Mutational analysis of an antibody Fv designed against a Caudoviricetes phospholipase

The binder covered a loop-rich surface of a Caudoviricetes phospholipase, comprising a phenylalanine-bearing loop and the C-terminal strand with its flanking residues.

Target sequence: MPEAARKDQQDDVHSPDGTGDCCGDPTTQKTDEGSNNVFVNGFGVVREGDKMITHNSDDGGCCVPHAPVLTTFSSSVYINGKRAGRKGDMYEDHEIITGSTSVFIGG

Starting Fv: VH: EVQLVQSGPEVKKPGASIKVSCRASGYTIINDLITWVRQAPGQGLEWMGWIYPKTGTTNSAQKFQGRVTMTTDTSTSTAYMEVRSLRSDDTAVYYCARINYNYYYDDESYYWGQGTLVTVSS VL: DIVMTQSPLSLPVTLGQPASISCRSSRGELLPGIETVANWFQQRPGQSPRRLIHNDSDRDSGVPDRFSGSGSRTDFTLKISRVEAEDVGVYYCMQENLGFYTFGQGTKVEIK

A model of the two together, with the target as the first chain:
């Protein structure tokens, strides 16, 4: 079972936007949005459709700010009516690469 | 280097309150939980609560709800925990801690404060 | 409302011999499809606690490989393969229930 993903920059997200682009953005970005009332390690759980941290992309031009939304998630666990995000889930082409040290979410 | 440094020991009478401070150095207090744990003499660890300094969100064990207040001052990187209406069974060492730290950012610094002995006696 | 029950509460051991500490949780799942795991803490005499094990079995940085954790759902075990004098202290398991934390009672390890 993968580690639960936590909002508010608590988990790292690998970004392909930083590799070799003209902006030099870091390839490690962060989670941002999530639940306001279902906590893992004191932070809301990341959910289906939640945004990651805004950072620059080369989609549509160099140095264009964007915040991809979570597009893969648990198949069975719902948090506030949205499916829960975990380590390994994707914000489009950006992968969540860390998670909770104590709480796991299946599916 | 990360350190959590707590205020010194205190002696209190029943019915008084105590406010323990926990100053963080070497990291930004805003982005991490500060957790409070106490330990009565000869006893085990007891979780009291946590605060997330960025939002001020708190959560506490049920037995402390209503008489424990946790706050932070992010400008001084200091967390505070206040226990009101002290009883003799509140005598304990009180710790602040980072117990859910991200292991990717592991440094060799201390994640627990040194503890603050609070003695409640008549 | 998790209750963590440790066994034994007192564990005298001979230097160089193995030690095993059990922890049982009153809850295997927090909600359908959400499980919590055990973390393990060590408190040496006169010191603040430190985390040894997270995610049931992952050692924290600087923790010797003679410490190992295992288990699943409600039953967790901390093992010390060969006890050294510096391992004297009290060991605690801990779990989270969606923002609420619970420690076990502690297991005092001492050299006999």
């Amino acid at each position: 079972m993968p580690e639960a993903a936590r909002k508010d920059q608590q988990d790292d997200v690998h970004s392909p936007d930083g590799t070799g682009d003209c902006c030099g953005d870091p390839t490690t970005q962060k989670t941002d949005e999530g639940s306001n009332n279902v906590f893992v390690n004191g932070f809301g759980v990341v959910r289906e459709g939640d945004k990651m941290i805004t950072h620059n992309s080369d989609d549509g031009g160099c140095c264009v700010p964007h915040a991809p939304v979570l597009t893969t998630f648990s198949s069975s666990v719902y948090i506030n009516g949205k499916r829960a995000g975990r380590k390994g889930d994707m914000y489009e082409d950006h992968e969540i690469i860390t998670g909770s040290t104590s709480v796991f979410i299946g599916g | 280097e990360v350190q959590l440094v707590q205020s010194g020991p205190e002696v209190k009478k029943p019915g008084a309150s105590i406010k323990v401070s926990c100053r963080a150095s070497g990291y930004t207090i805003i982005n991490d939980l500060i957790t409070w744990v106490r330990q009565a003499p000869g006893q085990g660890l007891e979780w009291m609560g946590w605060i997330y300094p960025k939002t001020g969100t708190t959560n506490s064990a049920q037995k402390f709800q209503g008489r424990v207040t946790m706050t932070t001052d992010t400008s001084t990187s200091t967390a505070y925990m206040e226990v009101r209406s002290l009883r003799s069974d509140d005598t304990a060492v009180y710790y602040c801690a980072r117990i859910n730290y991200n292991y990717y950012y592991d440094d060799e610094s201390y994640y627990w404060g040194q503890g603050t002995l609070v003695t409640v006696s008549s | 409302d998790i209750v963590m029950t440790q066994s034994p509460l007192s564990l005298p051991v001979t230097l160089g011999q193995p030690a095993s500490i059990s922890c049982r949780s009153s809850r295997g799942e927090l909600l359908p499809g959400i499980e919590t795991v055990a973390n393990w803490f060590q408190q040496r005499p006169g010191q603040s606690p430190r985390r040894l094990i997270h995610n049931d079995s992952d050692r924290d940085s600087g923790v010797p490989d003679r410490f190992s954790g295992s288990g699943s759902r409600t039953d967790f075990t901390l093992k010390i393969s060969r006890v050294e004098a510096e391992d004297v202290g009290v060991y605690y398991c801990m779990q989270e229930n969606l923002g609420f934390y619970t420690f076990g009672q502690g297991t005092k390890v001492e050299i006999k």

HC and LC denote the binder's heavy and light chains, each numbered sequentially; residues without a chain label belong to the target. Initially, HC Leu33, HC Trp50 and HC Tyr52 covered the Phe39–Phe43 loop, while LC CDR1 paired with the backbone of Ser102, Phe104 and Gly106. Each mutant was built on and compared with the template, the best design at that point. All structures and binding outcomes were computational predictions, not measurements.

(1) LC p.Ile34Ser with LC p.Asn55Phe was predicted to destabilize the complex greatly. In the template, LC Ile34 rested on Val77, and LC Asn55 lay against Thr101 and Phe104 while hydrogen-bonding to the Thr101 and Ser102 backbone. The mutant could not be placed reliably, so a loss of nonpolar contact or side-chain hydrogen bonding was only an inference.

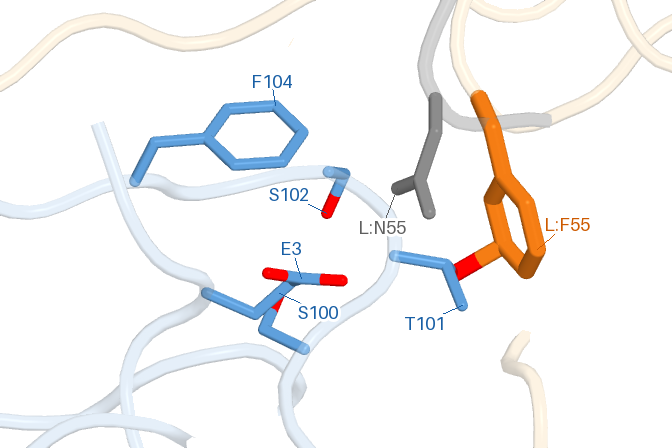
LC p.Asn55Phe near Thr101, Ser102 and Phe104, with the old side chain gray, the new one orange and target residues blue. Dashes in these pictures mark polar contacts in a single prediction; some don't hold up in repeat predictions, and the text doesn't count them.

(2) HC p.Thr57Trp with LC p.Val37Glu gave much lower predicted affinity. HC Thr57 had only grazed Phe39, whereas LC Val37 had packed against Ser102 and Phe104. No dependable binding mode emerged; a charge beside Phe104 or a bulky indole near Phe39 may have been poorly accommodated.

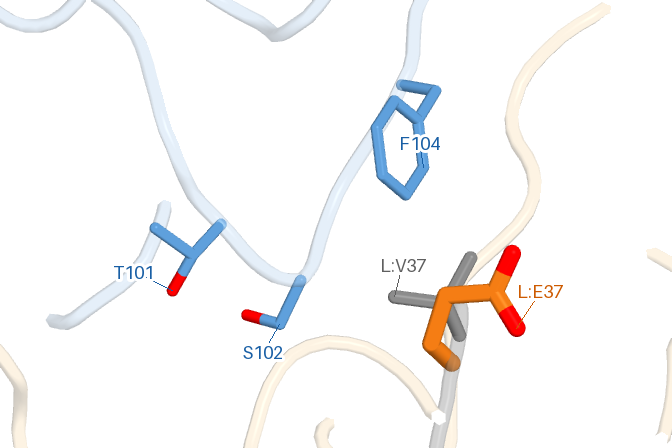
LC p.Val37Glu beside Thr101, Ser102 and Phe104.

(3) For LC p.Gly33Ser with LC p.Leu98Asp, the predicted effect was strongly negative. LC Gly33 had bonded to Gly106 through its backbone, and LC Leu98 had lightly touched Phe39. The mutant's orientation was uncertain, but aspartate plausibly suited that nonpolar neighborhood poorly.

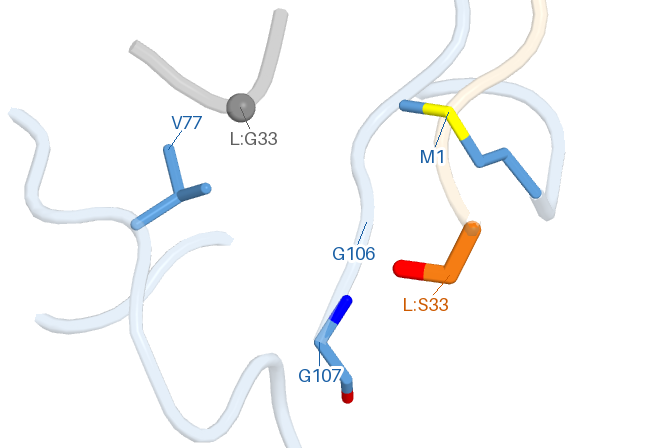
LC p.Gly33Ser overlaid on the template's pose, near Val77 and Gly106.

(4) With LC p.His54Leu and LC p.Asn55Thr, predicted binding was sharply reduced. Both original residues, in the framework and CDR2 respectively, had contacted Thr101. Threonine may not have reproduced the asparagine's hydrogen bond to Ser102, although no reliable structure was available to check this.

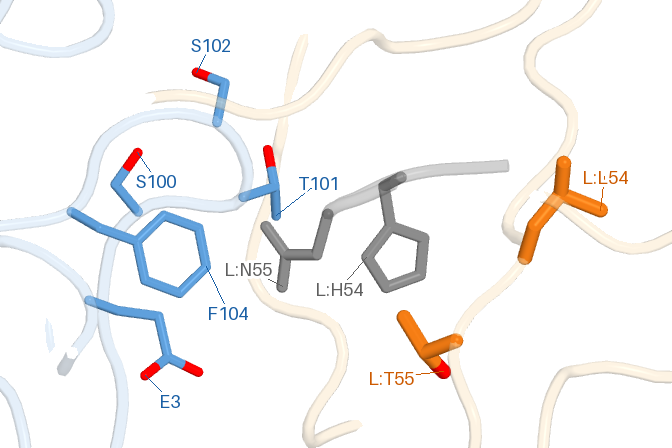
LC p.Asn55Thr and LC p.His54Leu overlaid on the template's pose, near Thr101, Ser102 and Phe104.

(5) HC p.Trp50Glu with LC p.Glu35Met was predicted to destabilize the complex severely. HC Trp50 had covered Phe39 and Gly42, and LC Glu35 had contacted Met1 and paired with the Phe104 backbone. The new contacts were unresolved, but exchanging an aromatic face for a carboxylate probably removed useful packing.

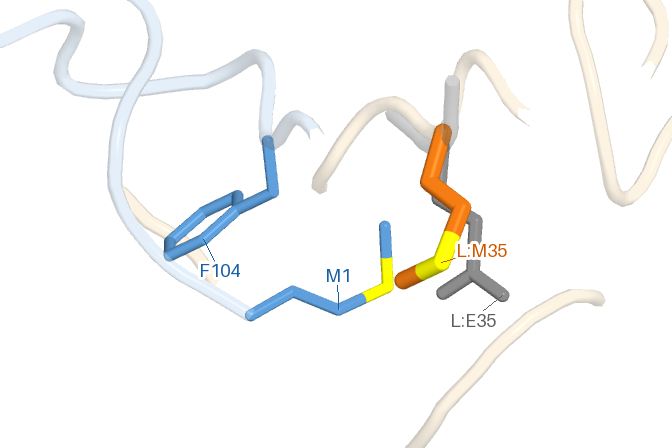
LC p.Glu35Met overlaid on the template's pose, beside Met1 and Phe104.

(6) HC p.Tyr104Leu with LC p.Gly33Leu gave much higher predicted affinity and became the template. LC Leu33 kept the backbone bond to Gly106 and added nonpolar contact with Val77, while HC residue 104 stayed peripheral, moving from Lys87 to Gln10. The binder shifted, bringing HC Asn59 onto Phe39, LC Thr36 onto Val103 and LC Leu98 onto Val38. HC Asn31, HC Leu33 and HC Tyr52 released Gln10, Phe43 and Asp8, respectively. The gain may have reflected this broader repacking and could not be assigned to either mutation.

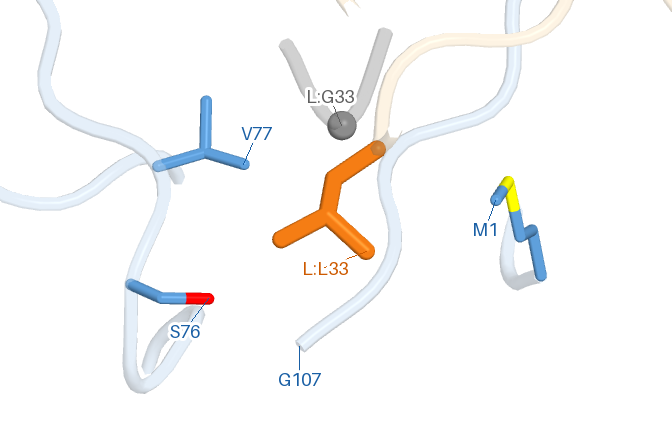
LC p.Gly33Leu near Met1, Ser76 and Val77.

(7) The predicted effect of HC p.Tyr103Ser with LC p.Tyr101Trp was strongly negative. HC residue 103 exchanged marginal contacts with Arg6 and Asp11 for a slight touch on Thr101, and LC residue 101 lost its faint contact with Asn41. These changes explained little, but an accompanying shift separated HC Asn59 from Phe39 and LC Glu96 from Val40, suggesting an indirect cost.

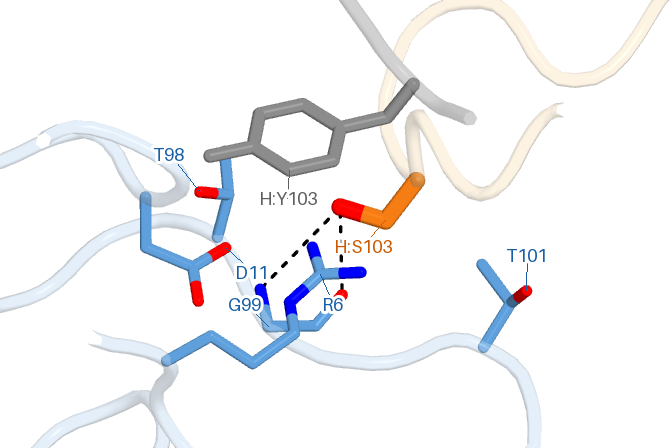
HC p.Tyr103Ser near Arg6, Asp11 and Thr101, with the template overlaid on the mutant's pose.

(8) HC p.Trp50Met with LC p.Leu98Met greatly reduced predicted binding. LC Met98 retained Val38 and also reached Val40, but HC Met50 made no consistent target contact. As in mutant 5, losing the broad indole over Phe39 and Gly42 was the likely cause.

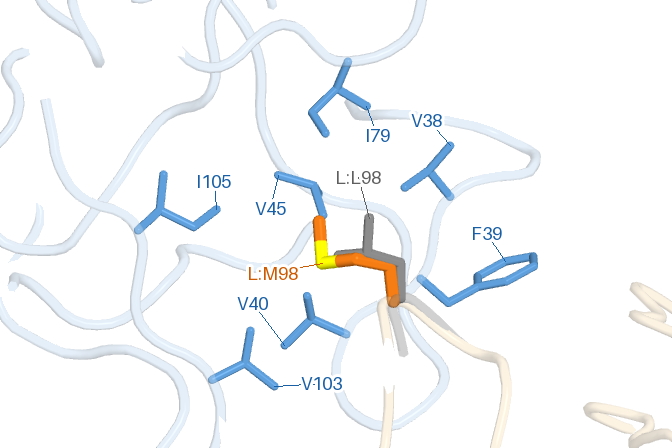
LC p.Leu98Met near Val38, Phe39 and Val40.

(9) HC p.Tyr52Arg with HC p.Leu104His was predicted to stabilize the complex, and both mutations entered the template. HC Arg52 preserved the tyrosine's contact with Phe43, packed against Gly42 and hydrogen-bonded to the Asn41 and Gly42 backbone. HC His104 merely brushed Asp12, and HC Leu33 eased away from Gly42. Arginine's ability to donate hydrogen bonds to loop carbonyls offered a plausible explanation, though it was not tested alone.

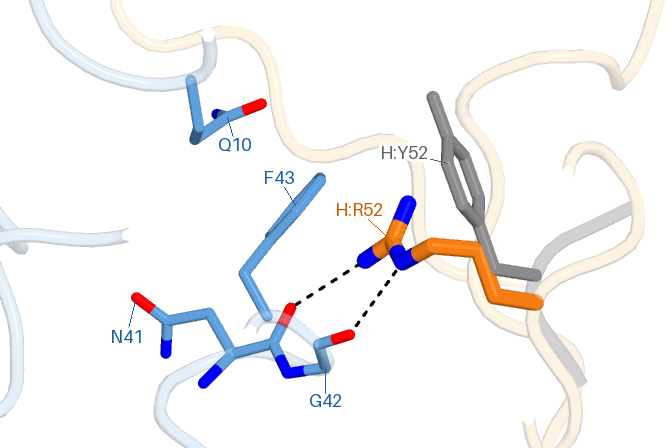
HC p.Tyr52Arg beside Asn41, Gly42 and Phe43.

(10) LC p.Leu33Asn with LC p.Val37Leu left predicted binding essentially unchanged, and the template was retained. LC Asn33 traded Val77 packing for a hydrogen bond to Ser76, LC Leu37 reached Phe104, and both kept their backbone pairing. HC Leu33 regained Gly42 and LC Asn55 bonded to Thr101, without evident net benefit.

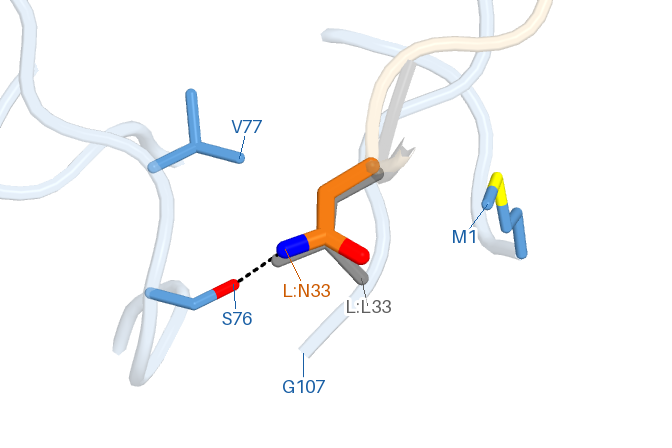
LC p.Leu33Asn beside Ser76 and Val77.

(11) Predicted affinity was lower for HC p.Leu33Ser with LC p.Leu33Arg. HC Ser33 settled against Gly42 and Phe43, while LC Arg33 kept Gly106 but lost Val77. The binder shifted, gaining salt bridges from HC Arg52 and HC Lys54 to Asp8 and restoring the bond from HC Asn31 to Gln10. These apparently did not offset the departure of HC Asn59 from Phe39 and LC Leu98 from Val38.

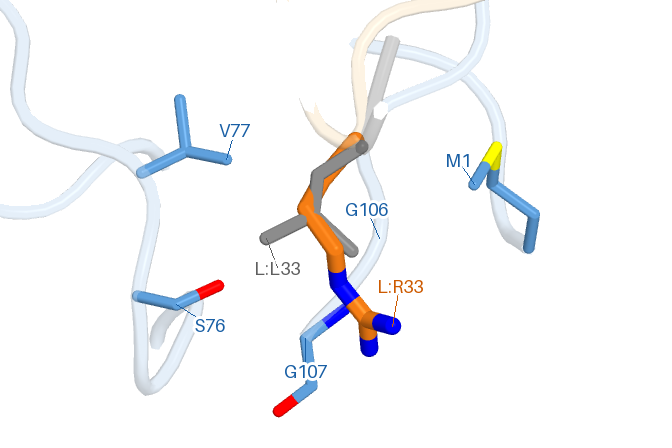
LC p.Leu33Arg near Ser76, Val77 and Gly106.

(12) LC p.Leu33His with LC p.Val37Pro had a negative predicted effect. LC His33 leaned on Ser76 instead of Val77 and remained bonded to Gly106. LC Pro37 still touched Ser102 but lost the backbone hydrogen bond. Proline lacks an amide hydrogen, so interrupted pairing probably contributed.

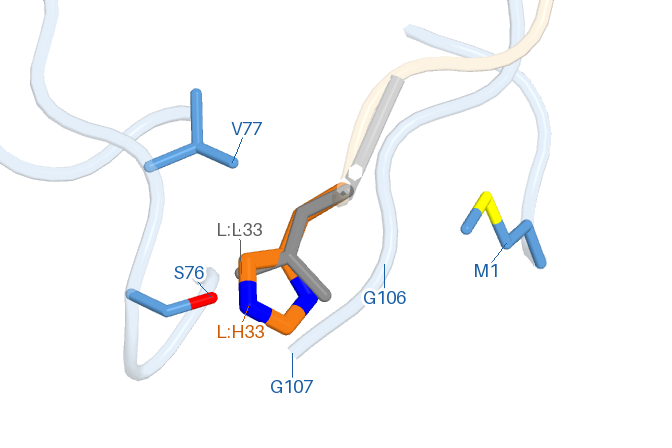
LC p.Leu33His near Ser76, Val77 and Gly106.

(13) HC p.Tyr103Leu with LC p.Glu96Ile was predicted to destabilize the complex greatly. In this template, HC Tyr103 lay against Gln10 and Asp12 and hydrogen-bonded to Asp12 and Lys30, while LC Glu96 contacted Val40 and bonded to Asn41. The mutant had no reliable placement, perhaps because aliphatic side chains could not supply these CDR3 hydrogen bonds.

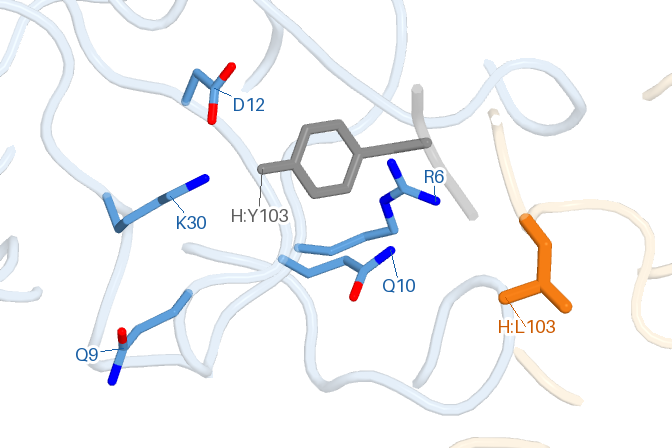
HC p.Tyr103Leu overlaid on the template's pose, near Gln10, Asp12 and Lys30.

(14) With HC p.Leu33Ala and LC p.Leu33Thr, predicted affinity was about the same, and the template was kept. HC Ala33 gave up marginal contacts with Asn41 and Gly42, and LC Thr33 lost Val77 but preserved the Gly106 bond. Neither leucine appeared essential in this background.

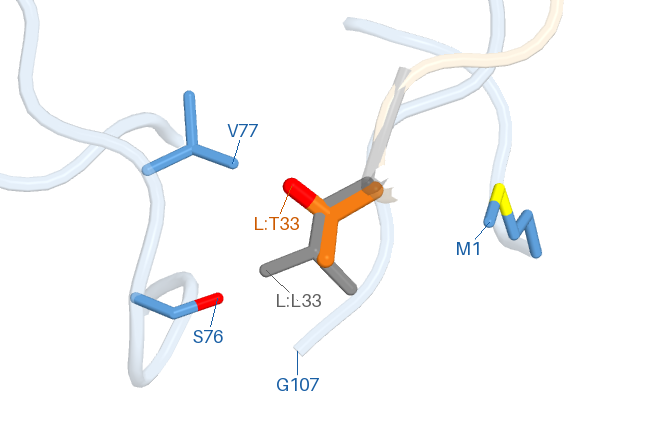
LC p.Leu33Thr near Met1, Ser76 and Val77.

(15) LC p.Thr36Ser with LC p.Leu98Val reduced predicted binding. The smaller side chains only skimmed Val103 and Val38, respectively, where their predecessors had packed. HC Arg52 gained a salt bridge to Asp8, which again seemed insufficient to replace nonpolar contact.

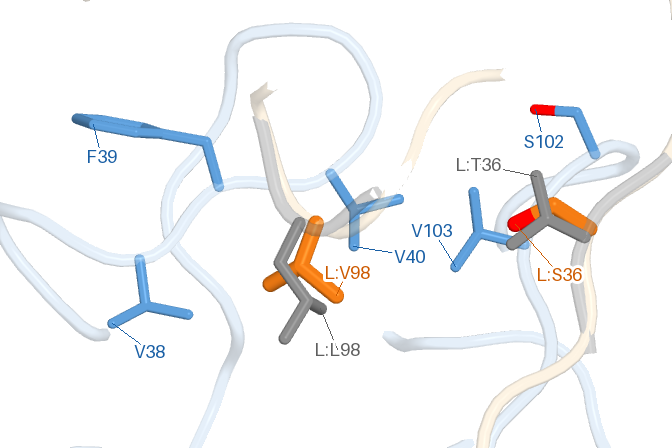
LC p.Leu98Val and LC p.Thr36Ser near Val38, Phe39, Ser102 and Val103.

The best design was mutant 9, which differed from the start by HC p.Tyr52Arg, HC p.Tyr104His and LC p.Gly33Leu. Its predicted affinity was much higher than that of the starting Fv, and its interface was modelled with moderate confidence.

Final Fv: VH: EVQLVQSGPEVKKPGASIKVSCRASGYTIINDLITWVRQAPGQGLEWMGWIRPKTGTTNSAQKFQGRVTMTTDTSTSTAYMEVRSLRSDDTAVYYCARINYNYHYDDESYYWGQGTLVTVSS VL: DIVMTQSPLSLPVTLGQPASISCRSSRGELLPLIETVANWFQQRPGQSPRRLIHNDSDRDSGVPDRFSGSGSRTDFTLKISRVEAEDVGVYYCMQENLGFYTFGQGTKVEIK

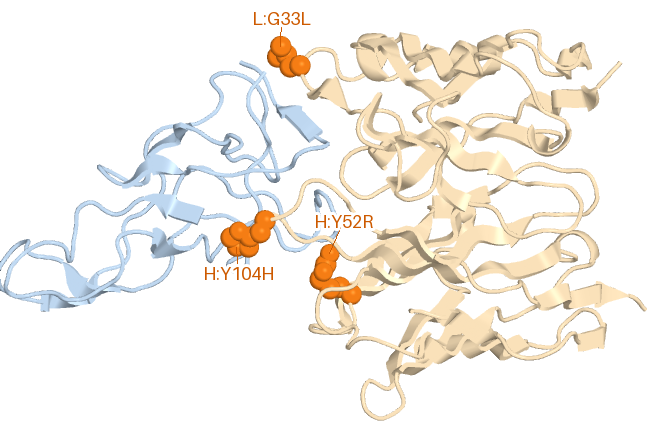
The final complex, with the target pale blue, the binder pale orange and side chains that differ from the start as orange spheres.

Because mutations came in pairs, preferences at single positions remained inferences. On the Val38–Phe43 loop, the predictions favored a large aromatic at HC 50, a long hydrogen-bond donor such as arginine at HC 52, an acceptor for Asn41 at LC 96, and packing by HC Asn59 and LC Leu98. Along the C-terminal segment, they favored backbone pairing through LC 33, 35 and 37, with threonine at LC 36 against Val103 and valine or leucine at LC 37. LC 33 accommodated leucine, asparagine or threonine, and tyrosine at HC 103 suited the polar patch at Asp12 and Lys30. The predictions disfavored designs that put proline or glutamate at LC 37, shortened LC 36 and LC 98, replaced HC Trp50, HC Tyr103 or LC Asn55, or gained salt bridges to Asp8 at the expense of nonpolar packing.